Side-chain substitutions in a minibinder against YybR

The target was YybR, a putative bacterial HTH-type transcriptional regulator.

Target sequence: MKKAELSTHDDIEITFDRGDVFSDKCPSREILRHVTGRWGMLVFVALQDGEAKRFSELRRTIKGVSEKMLAQTLQQLEGDGFVKRIVYPVVPPHVEYQLTPLGIEFGQRVMNLIGWLEDNLLDILDQRQTSA

Starting binder sequence: PRIGGFSEDELLDHFEYLPEVHGATDEDGLSFEEFLAAVARALARNPGVRSPEAFSRLVTAAFLDLLRAKRAARQ

Structure prediction before any mutation:
């Protein structure tokens, strides 16, 4: 188990125990599975502008996702506290999805990862051909 | 193409709304395609539906009939 250190003042060192991501019981690992699943990161990308969006808009944006897989992904991310489901009590009623403040913070890290992949894609593809 | 004045996207948004309100689960085995067929059948039997309120009631009734049929088949 690794400890996290926080600096709150120049002369004070504060440490916390961190979860063990190698344990199959670690809460961080379950959340990581939801986010790194086939559709999880793409939901963050689709919602990263901070706007609330309808389910059908998300399904259209994320090419190839089925309605069942998108619903499952949104439910997982809502349960993790990254996405909120907003019900509009109009006739006919509808639902929209939006990143929470925590979800926005995590989504920025997702965008950074994707940016790195895009910046390094040629090197990655060259390495794949060399390794074949 | 539209079904009863609603687009497929609008019906998809309802298909995501209705299960939560009526307590449907993945174990009930509902599909969007089955829902669309149920709505189409309900419209064929109710050709005068035009208002958003009447359409919303018809869509909800079609959903509940489908859910009830799926639950009965699982028993």
């Amino acid at each position: 188990m690794k400890k996290a250190e926080l600096s709150t003042h120049d002369d004070i060192e504060i440490t916390f125990d961190r979860g063990d991501v190698f344990s199959d019981k670690c809460p961080s690992r379950e959340i990581l599975r939801h986010v790194t699943g086939r559709w999880g990161m793409l939901v963050f990308v689709a919602l990263q502008d901070g706007e609330a969006k309808r389910f059908s808009e998300l399904r259209r944006t994320i090419k190839g996702v089925s309605e069942k897989m998108l619903a499952q992904t949104l439910q997982q991310l809502e349960g993790d506290g990254f996405v909120k489901r907003i019900v509009y009590p109009v006739v006919p009623p509808h639902v929209e999805y939006q990143l929470t403040p925590l979800g926005i913070e995590f989504g920025q890290r997702v965008m950074n990862l994707i940016g790195w992949l895009e910046d390094n894609l040629l090197d990655i593809l060259d390495q794949r051909q060399t390794s074949a | 193409p539209r079904i009863g004045g609603f687009s497929e996207d609008e019906l998809l948004d309802h298909f995501e709304y209705l299960p939560e309100v009526h307590g449907a689960t993945d174990e009930d085995g509902l599909s969007f395609e089955e829902f669309l067929a149920a709505v189409a059948r309900a419209l064929a039997r109710n050709p005068g539906v035009r208002s958003p309120e009447a359409f919303s009631r018809l869509v909800t009734a079609a959903f509940l009939d489908l859910l009830r049929a799926k639950r009965a088949a699982r028993q």

All structures and outcomes here were predicted rather than measured, and real binding may differ.

The first step, F32Y+E53L, ranked worse than the starting design. In the binder, Phe32 of helix 2 had rested against the target's Glu67, and Glu53 of helix 3 against the target's Val91. Neither replacement kept a steady contact, and binder Leu12 also lost touch with target Arg59. These losses may have outweighed small gains elsewhere, although the effects of the two substitutions could not be separated. The starting design remained the current lead.

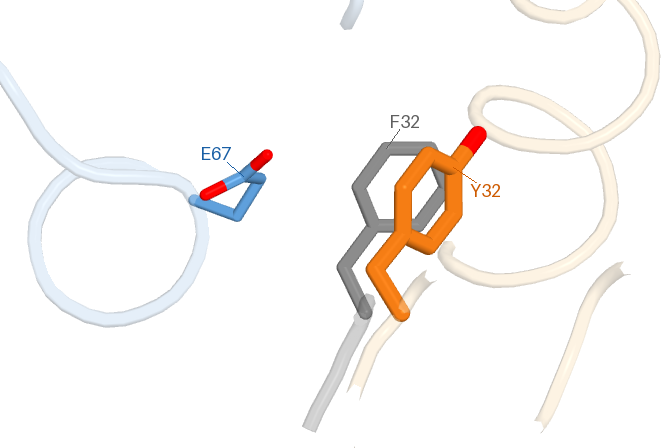
The F32Y substitution is shown near target Glu67, with the old side chain in gray, the new one in orange and the target in blue. Here and below, any dashes link polar atoms that lie close in one sampled model; some don't hold up in repeat predictions, and the text doesn't count them.

With P19K+E20T, both in helix 1, the modelled interface improved. Binder Pro19 had made no steady contact, whereas Lys19 formed a salt bridge with target Glu67. At position 20, threonine exchanged the glutamate's salt bridge with target Arg85 for a hydrogen bond while still lying against that residue. Nearby, binder Phe15 gained contact with Glu67, and binder Glu16 lost a backbone hydrogen bond to Arg85. The new charge pair may have helped, as may the removal of a proline from a helix, but neither substitution was tested alone. Both were carried forward.

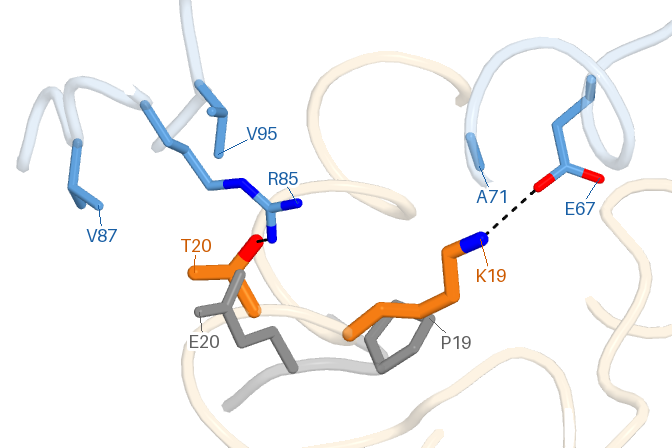
P19K+E20T is shown with target Glu67, Ala71, Arg85, Val87 and Val95.

H14Y outperformed the current lead in silico by a wide margin. His14, in binder helix 1, had lain against Pro92 and Pro93 in a target loop and formed a hydrogen bond to the Pro93 backbone. Tyrosine gave up that bond but stayed against both prolines. Its neighbours also engaged more of the loop: binder Glu10 reached target Pro92, binder Asp13 reached target His94, and binder Tyr17 reached target Pro89. Proline rings offer a largely nonpolar surface, which probably suited a larger, less polar partner than histidine. Tyr14 was kept.

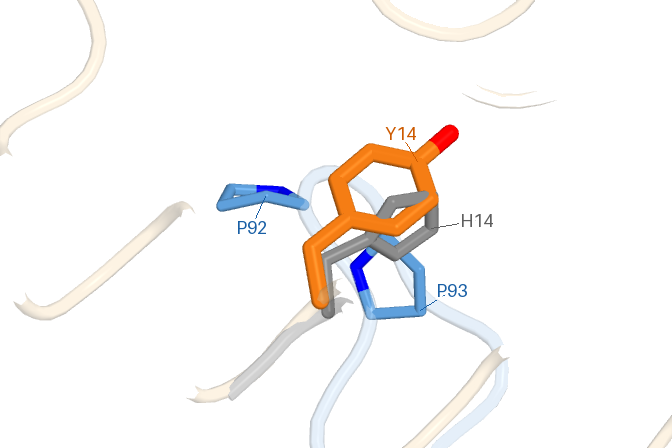
H14Y is shown beside target Pro92 and Pro93.

The next step, A61D, left the ranking essentially unchanged. Neither alanine nor aspartate at this position in binder helix 3 made steady contact with the target, so the added charge had no evident partner there. Ala61 was retained.

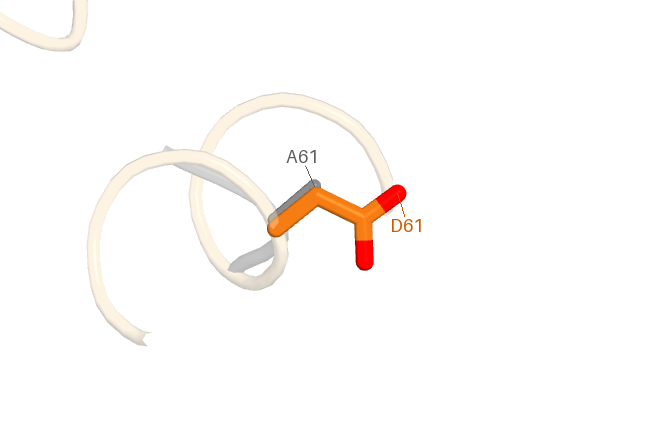
A61D is shown with no target residue close enough to be drawn.

L43K proved superior by the score. Position 43 lay in binder helix 2, and neither the old leucine nor the new lysine touched the target consistently, so the contacts did not explain the gain. An effect on the binder's own fold or overall charge was possible but not established. Lys43 joined Tyr14, Lys19 and Thr20 in the current lead.

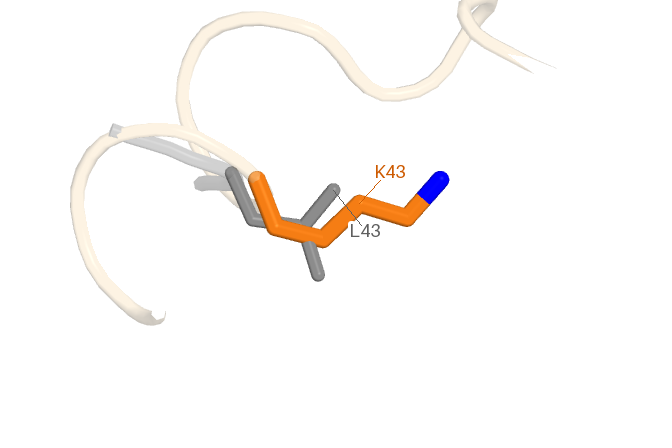
L43K is shown without target residues, none being near enough to draw.

Under E16R, the modelled interface deteriorated. Glu16, in binder helix 1, had touched target Phe55 and Glu67, which placed two negative charges close together. Arginine kept the Phe55 contact and formed a salt bridge with Glu67, an attractive exchange when considered alone. However, binder Lys19 lost its own bridge to Glu67. The two positive side chains appeared to compete for the same carboxylate, so that one interaction displaced another. The substitution was discarded.

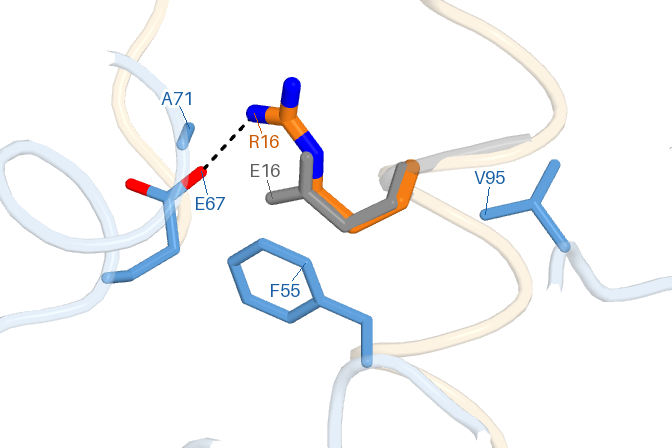
E16R is shown among target Phe55, Glu67, Ala71 and Val95.

Y17L ranked far worse than the current lead. From helix 1, binder Tyr17 had spread across target Val87, Pro89, Pro93, His94 and Val95, a patch made of strand and loop residues. Leucine retained most of these contacts but did not reach Pro89. Binder Asp13 also lost its close fit against target Ser56, while gaining a hydrogen bond to the backbone of target Phe55. The size of the penalty suggested that hydrophobic character alone was insufficient, and that the patch favored the reach and flat face of the aromatic ring. Tyr17 stayed.

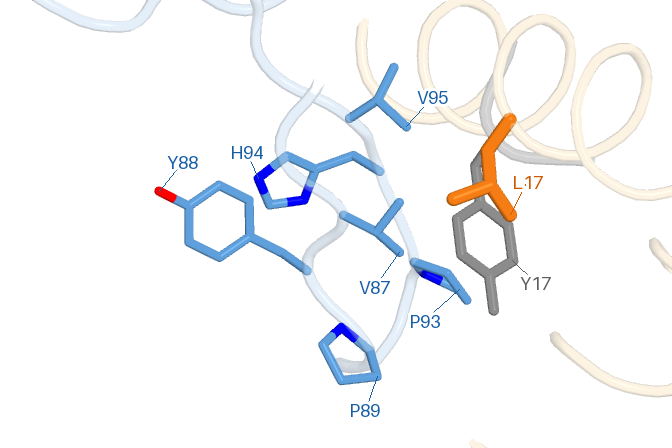
Y17L is shown against target Val87, Tyr88, Pro89, Pro93, His94 and Val95.

L12I performed on a par with the current lead in silico. Leu12 of binder helix 1 sat among target Phe55, Ser56, Arg59 and Glu67, and isoleucine met the same residues. This helical part of the target apparently accepted either branching pattern in an aliphatic side chain of this size. With no advantage predicted, Leu12 was retained.

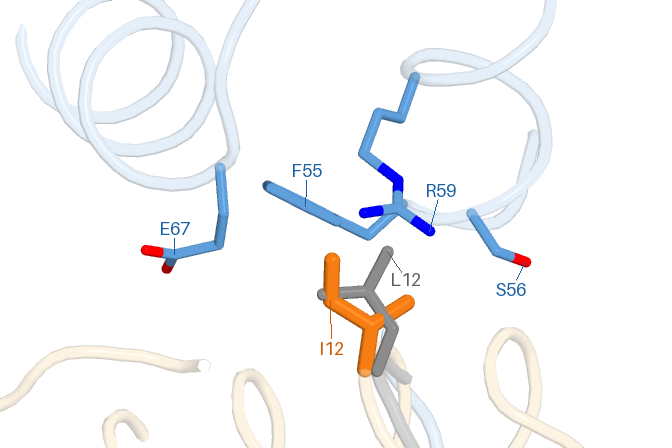
L12I is shown with target Phe55, Ser56, Arg59 and Glu67.

D13S was expected to reduce affinity sharply. Asp13, in binder helix 1, had fitted against target Arg54, Ser56 and His94, forming a salt bridge with Arg54 and hydrogen bonds to both the backbone and the side chain of Ser56. Serine preserved the hydrogen bonds and the His94 contact, but lost all interaction with Arg54 and no longer nestled against Ser56. Either the missing charge or the smaller size could have been responsible, and this step alone could not distinguish them. The current lead kept Asp13.

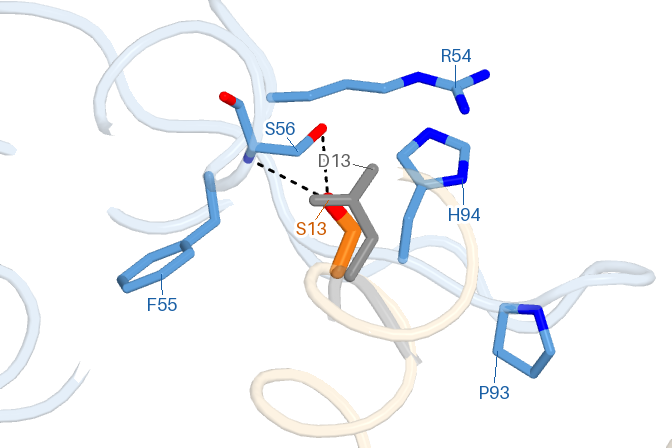
D13S is shown with target Arg54, Phe55, Ser56, Pro93 and His94.

The pair E16D+P52V made no appreciable difference by the score. In binder helix 1, the shorter Asp16 stayed against target Phe55, avoided the close approach to target Glu67 and formed a hydrogen bond with target Tyr97. In helix 3, Val52 settled against target Val91, which the proline had only grazed. Binder Thr20 meanwhile shifted its packing from target Arg85 to Val95. These plausible new contacts brought no net predicted benefit, and neither substitution was adopted.

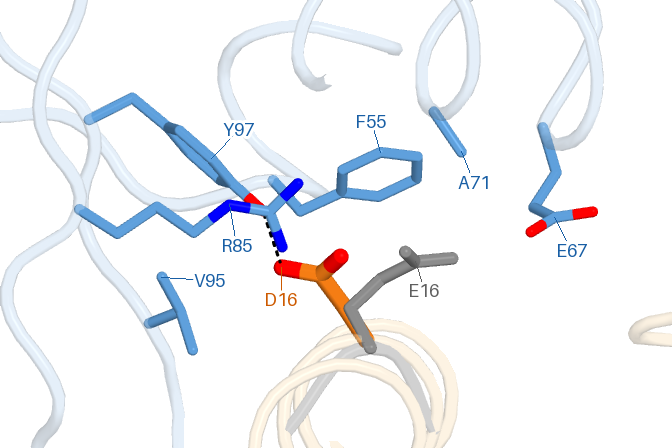
E16D is shown with target Phe55, Glu67, Ala71, Arg85, Val95 and Tyr97.

D9E+E16D ranked about level with the current lead. At position 9 of binder helix 1, glutamate reproduced the aspartate's contact with target Ser56 and its salt bridge with target Arg60. Binder Asp16 again exchanged its proximity to target Glu67 for a hydrogen bond to target Tyr97, with the same shift at Thr20. Since E16D had now appeared in two neutral combinations, the like charges at binder Glu16 and target Glu67 probably cost little. The pair was not carried forward.

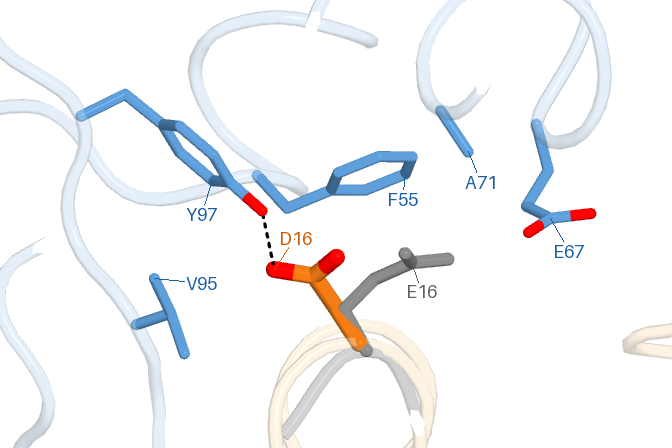
E16D is shown beside target Phe55, Glu67, Ala71, Val95 and Tyr97.

D9H was expected to leave affinity much as it was. Binder Asp9 had touched target Ser56 and paired with target Arg60, whereas histidine only brushed Ser56 and made no salt bridge. The bridge therefore seemed to contribute little, as is common for charge pairs that must compete with water. Asp9 remained in place.

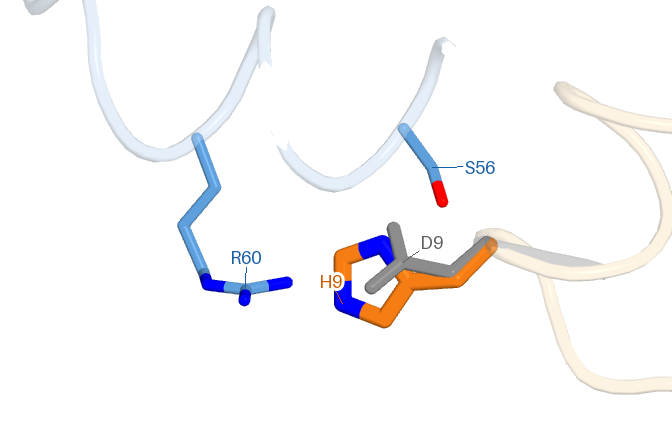
D9H is shown near target Ser56 and Arg60.

With D13N, the modelled interface held steady. Like serine before it, asparagine at binder position 13 kept the hydrogen bonds to target Ser56 and the contact with target His94, while losing the salt bridge to target Arg54 and the packing against Arg54 and Ser56. Loss of charge alone therefore could not account for the large penalty of D13S. Asparagine is close to aspartate in size and shape, which may have been what mattered, although the contacts themselves did not distinguish it from serine. Asp13 was retained.

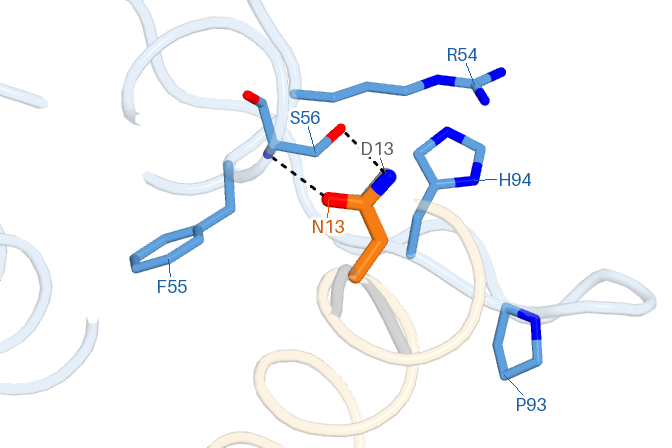
D13N is shown among target Arg54, Phe55, Ser56, Pro93 and His94.

D26S neither outperformed nor underperformed the current lead to any clear degree in silico. Asp26, in a binder loop, had formed a hydrogen bond with target Gln72, and serine made no lasting contact. This polar interaction outside helix 1 thus appeared dispensable. The substitution was not kept.

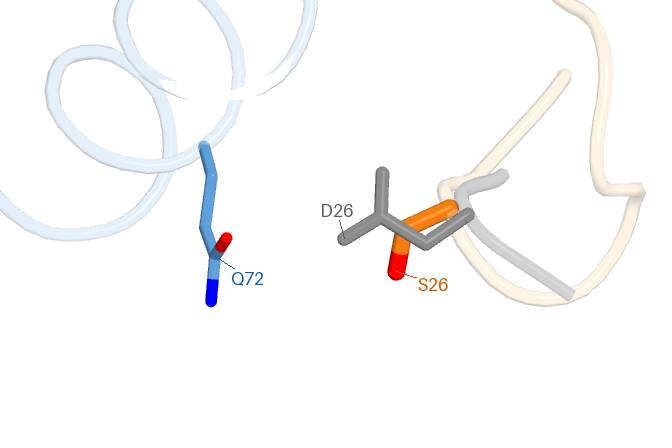
D26S is shown with target Gln72.

Y14M was comparable to the current lead by the score. Methionine in binder helix 1 covered target Pro92 and Pro93 as tyrosine had, while binder Tyr17 gained contact with target Tyr88 and binder Glu53 with target Val91. An aromatic ring was evidently not required at position 14. Taken with H14Y, the result suggested that the prolines favored a sizeable, mostly nonpolar side chain, which tyrosine and methionine both supplied better than histidine. Tyr14 stayed in the design.

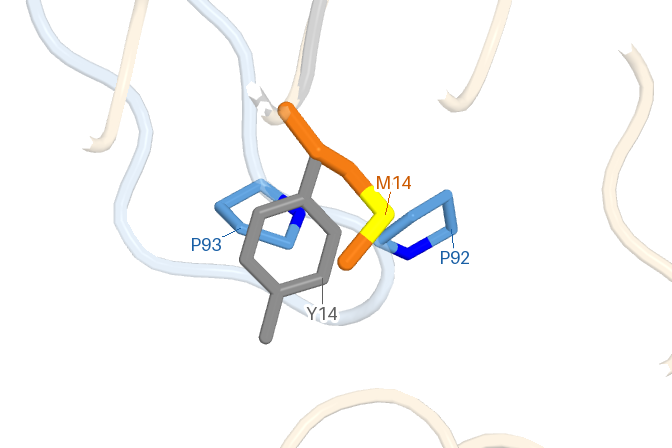
Y14M is shown against target Pro92 and Pro93.

F6L+D9E produced no clear change in rank. In the binder loop preceding helix 1, Leu6 took over the phenylalanine's contact with target Pro92, while Glu9 again maintained the interactions with target Ser56 and Arg60. Binder Glu10 lost its contact with Pro92 at no evident net cost. The two conservative substitutions were tolerated together, but neither was adopted.

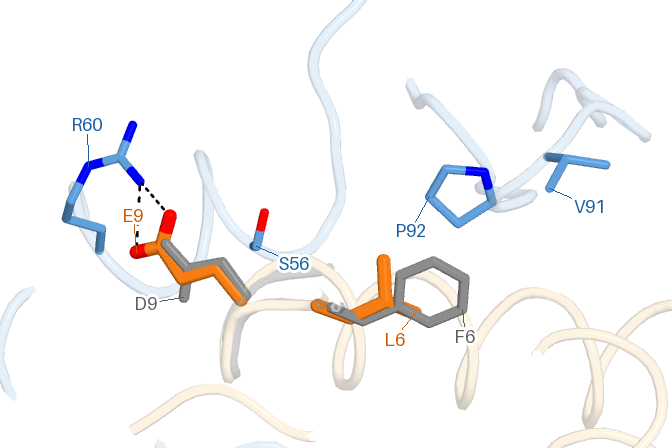
F6L+D9E is shown with target Ser56, Arg60, Val91 and Pro92.

The best design overall carried H14Y+P19K+E20T+L43K. It ranked far better than the starting design, and its interface was predicted with confidence.

Final binder sequence: PRIGGFSEDELLDYFEYLKTVHGATDEDGLSFEEFLAAVARAKARNPGVRSPEAFSRLVTAAFLDLLRAKRAARQ

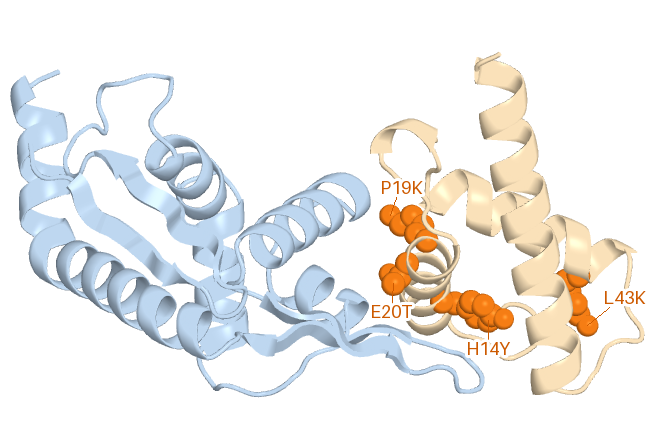
The whole final complex is shown with the target in pale blue, the binder in pale orange and the side chains that differ from the start as orange spheres.

Taken together, the predictions favored a binder whose helix 1 carried the interface and covered the target's proline-rich loop and adjoining strands. Binder position 17 did best with tyrosine, which spanned the patch around target Val87, Pro89 and Val95. Position 14 favored a large, mostly nonpolar side chain, tyrosine or methionine, against target Pro92 and Pro93. Position 13 favored aspartate or asparagine, hydrogen bonded to target Ser56, and position 12 accepted leucine or isoleucine beside target Phe55. Binder Lys19 and Thr20, facing target Glu67 and Arg85, were favored as a pair, with an acidic residue retained at position 16. Binder Lys43 was also preferred, for reasons the contacts did not reveal.

The predictions argued against leucine at binder position 17, serine at 13, histidine at 14, arginine at 16 alongside Lys19, and the combination F32Y+E53L. They were largely indifferent to the substitutions tried at positions 6, 9, 26, 52 and 61. Salt bridges to target Arg54 and Arg60 could each be lost with little predicted cost, so side-chain size and shape at binder positions 13, 14 and 17 appeared to matter more than pairing every available charge.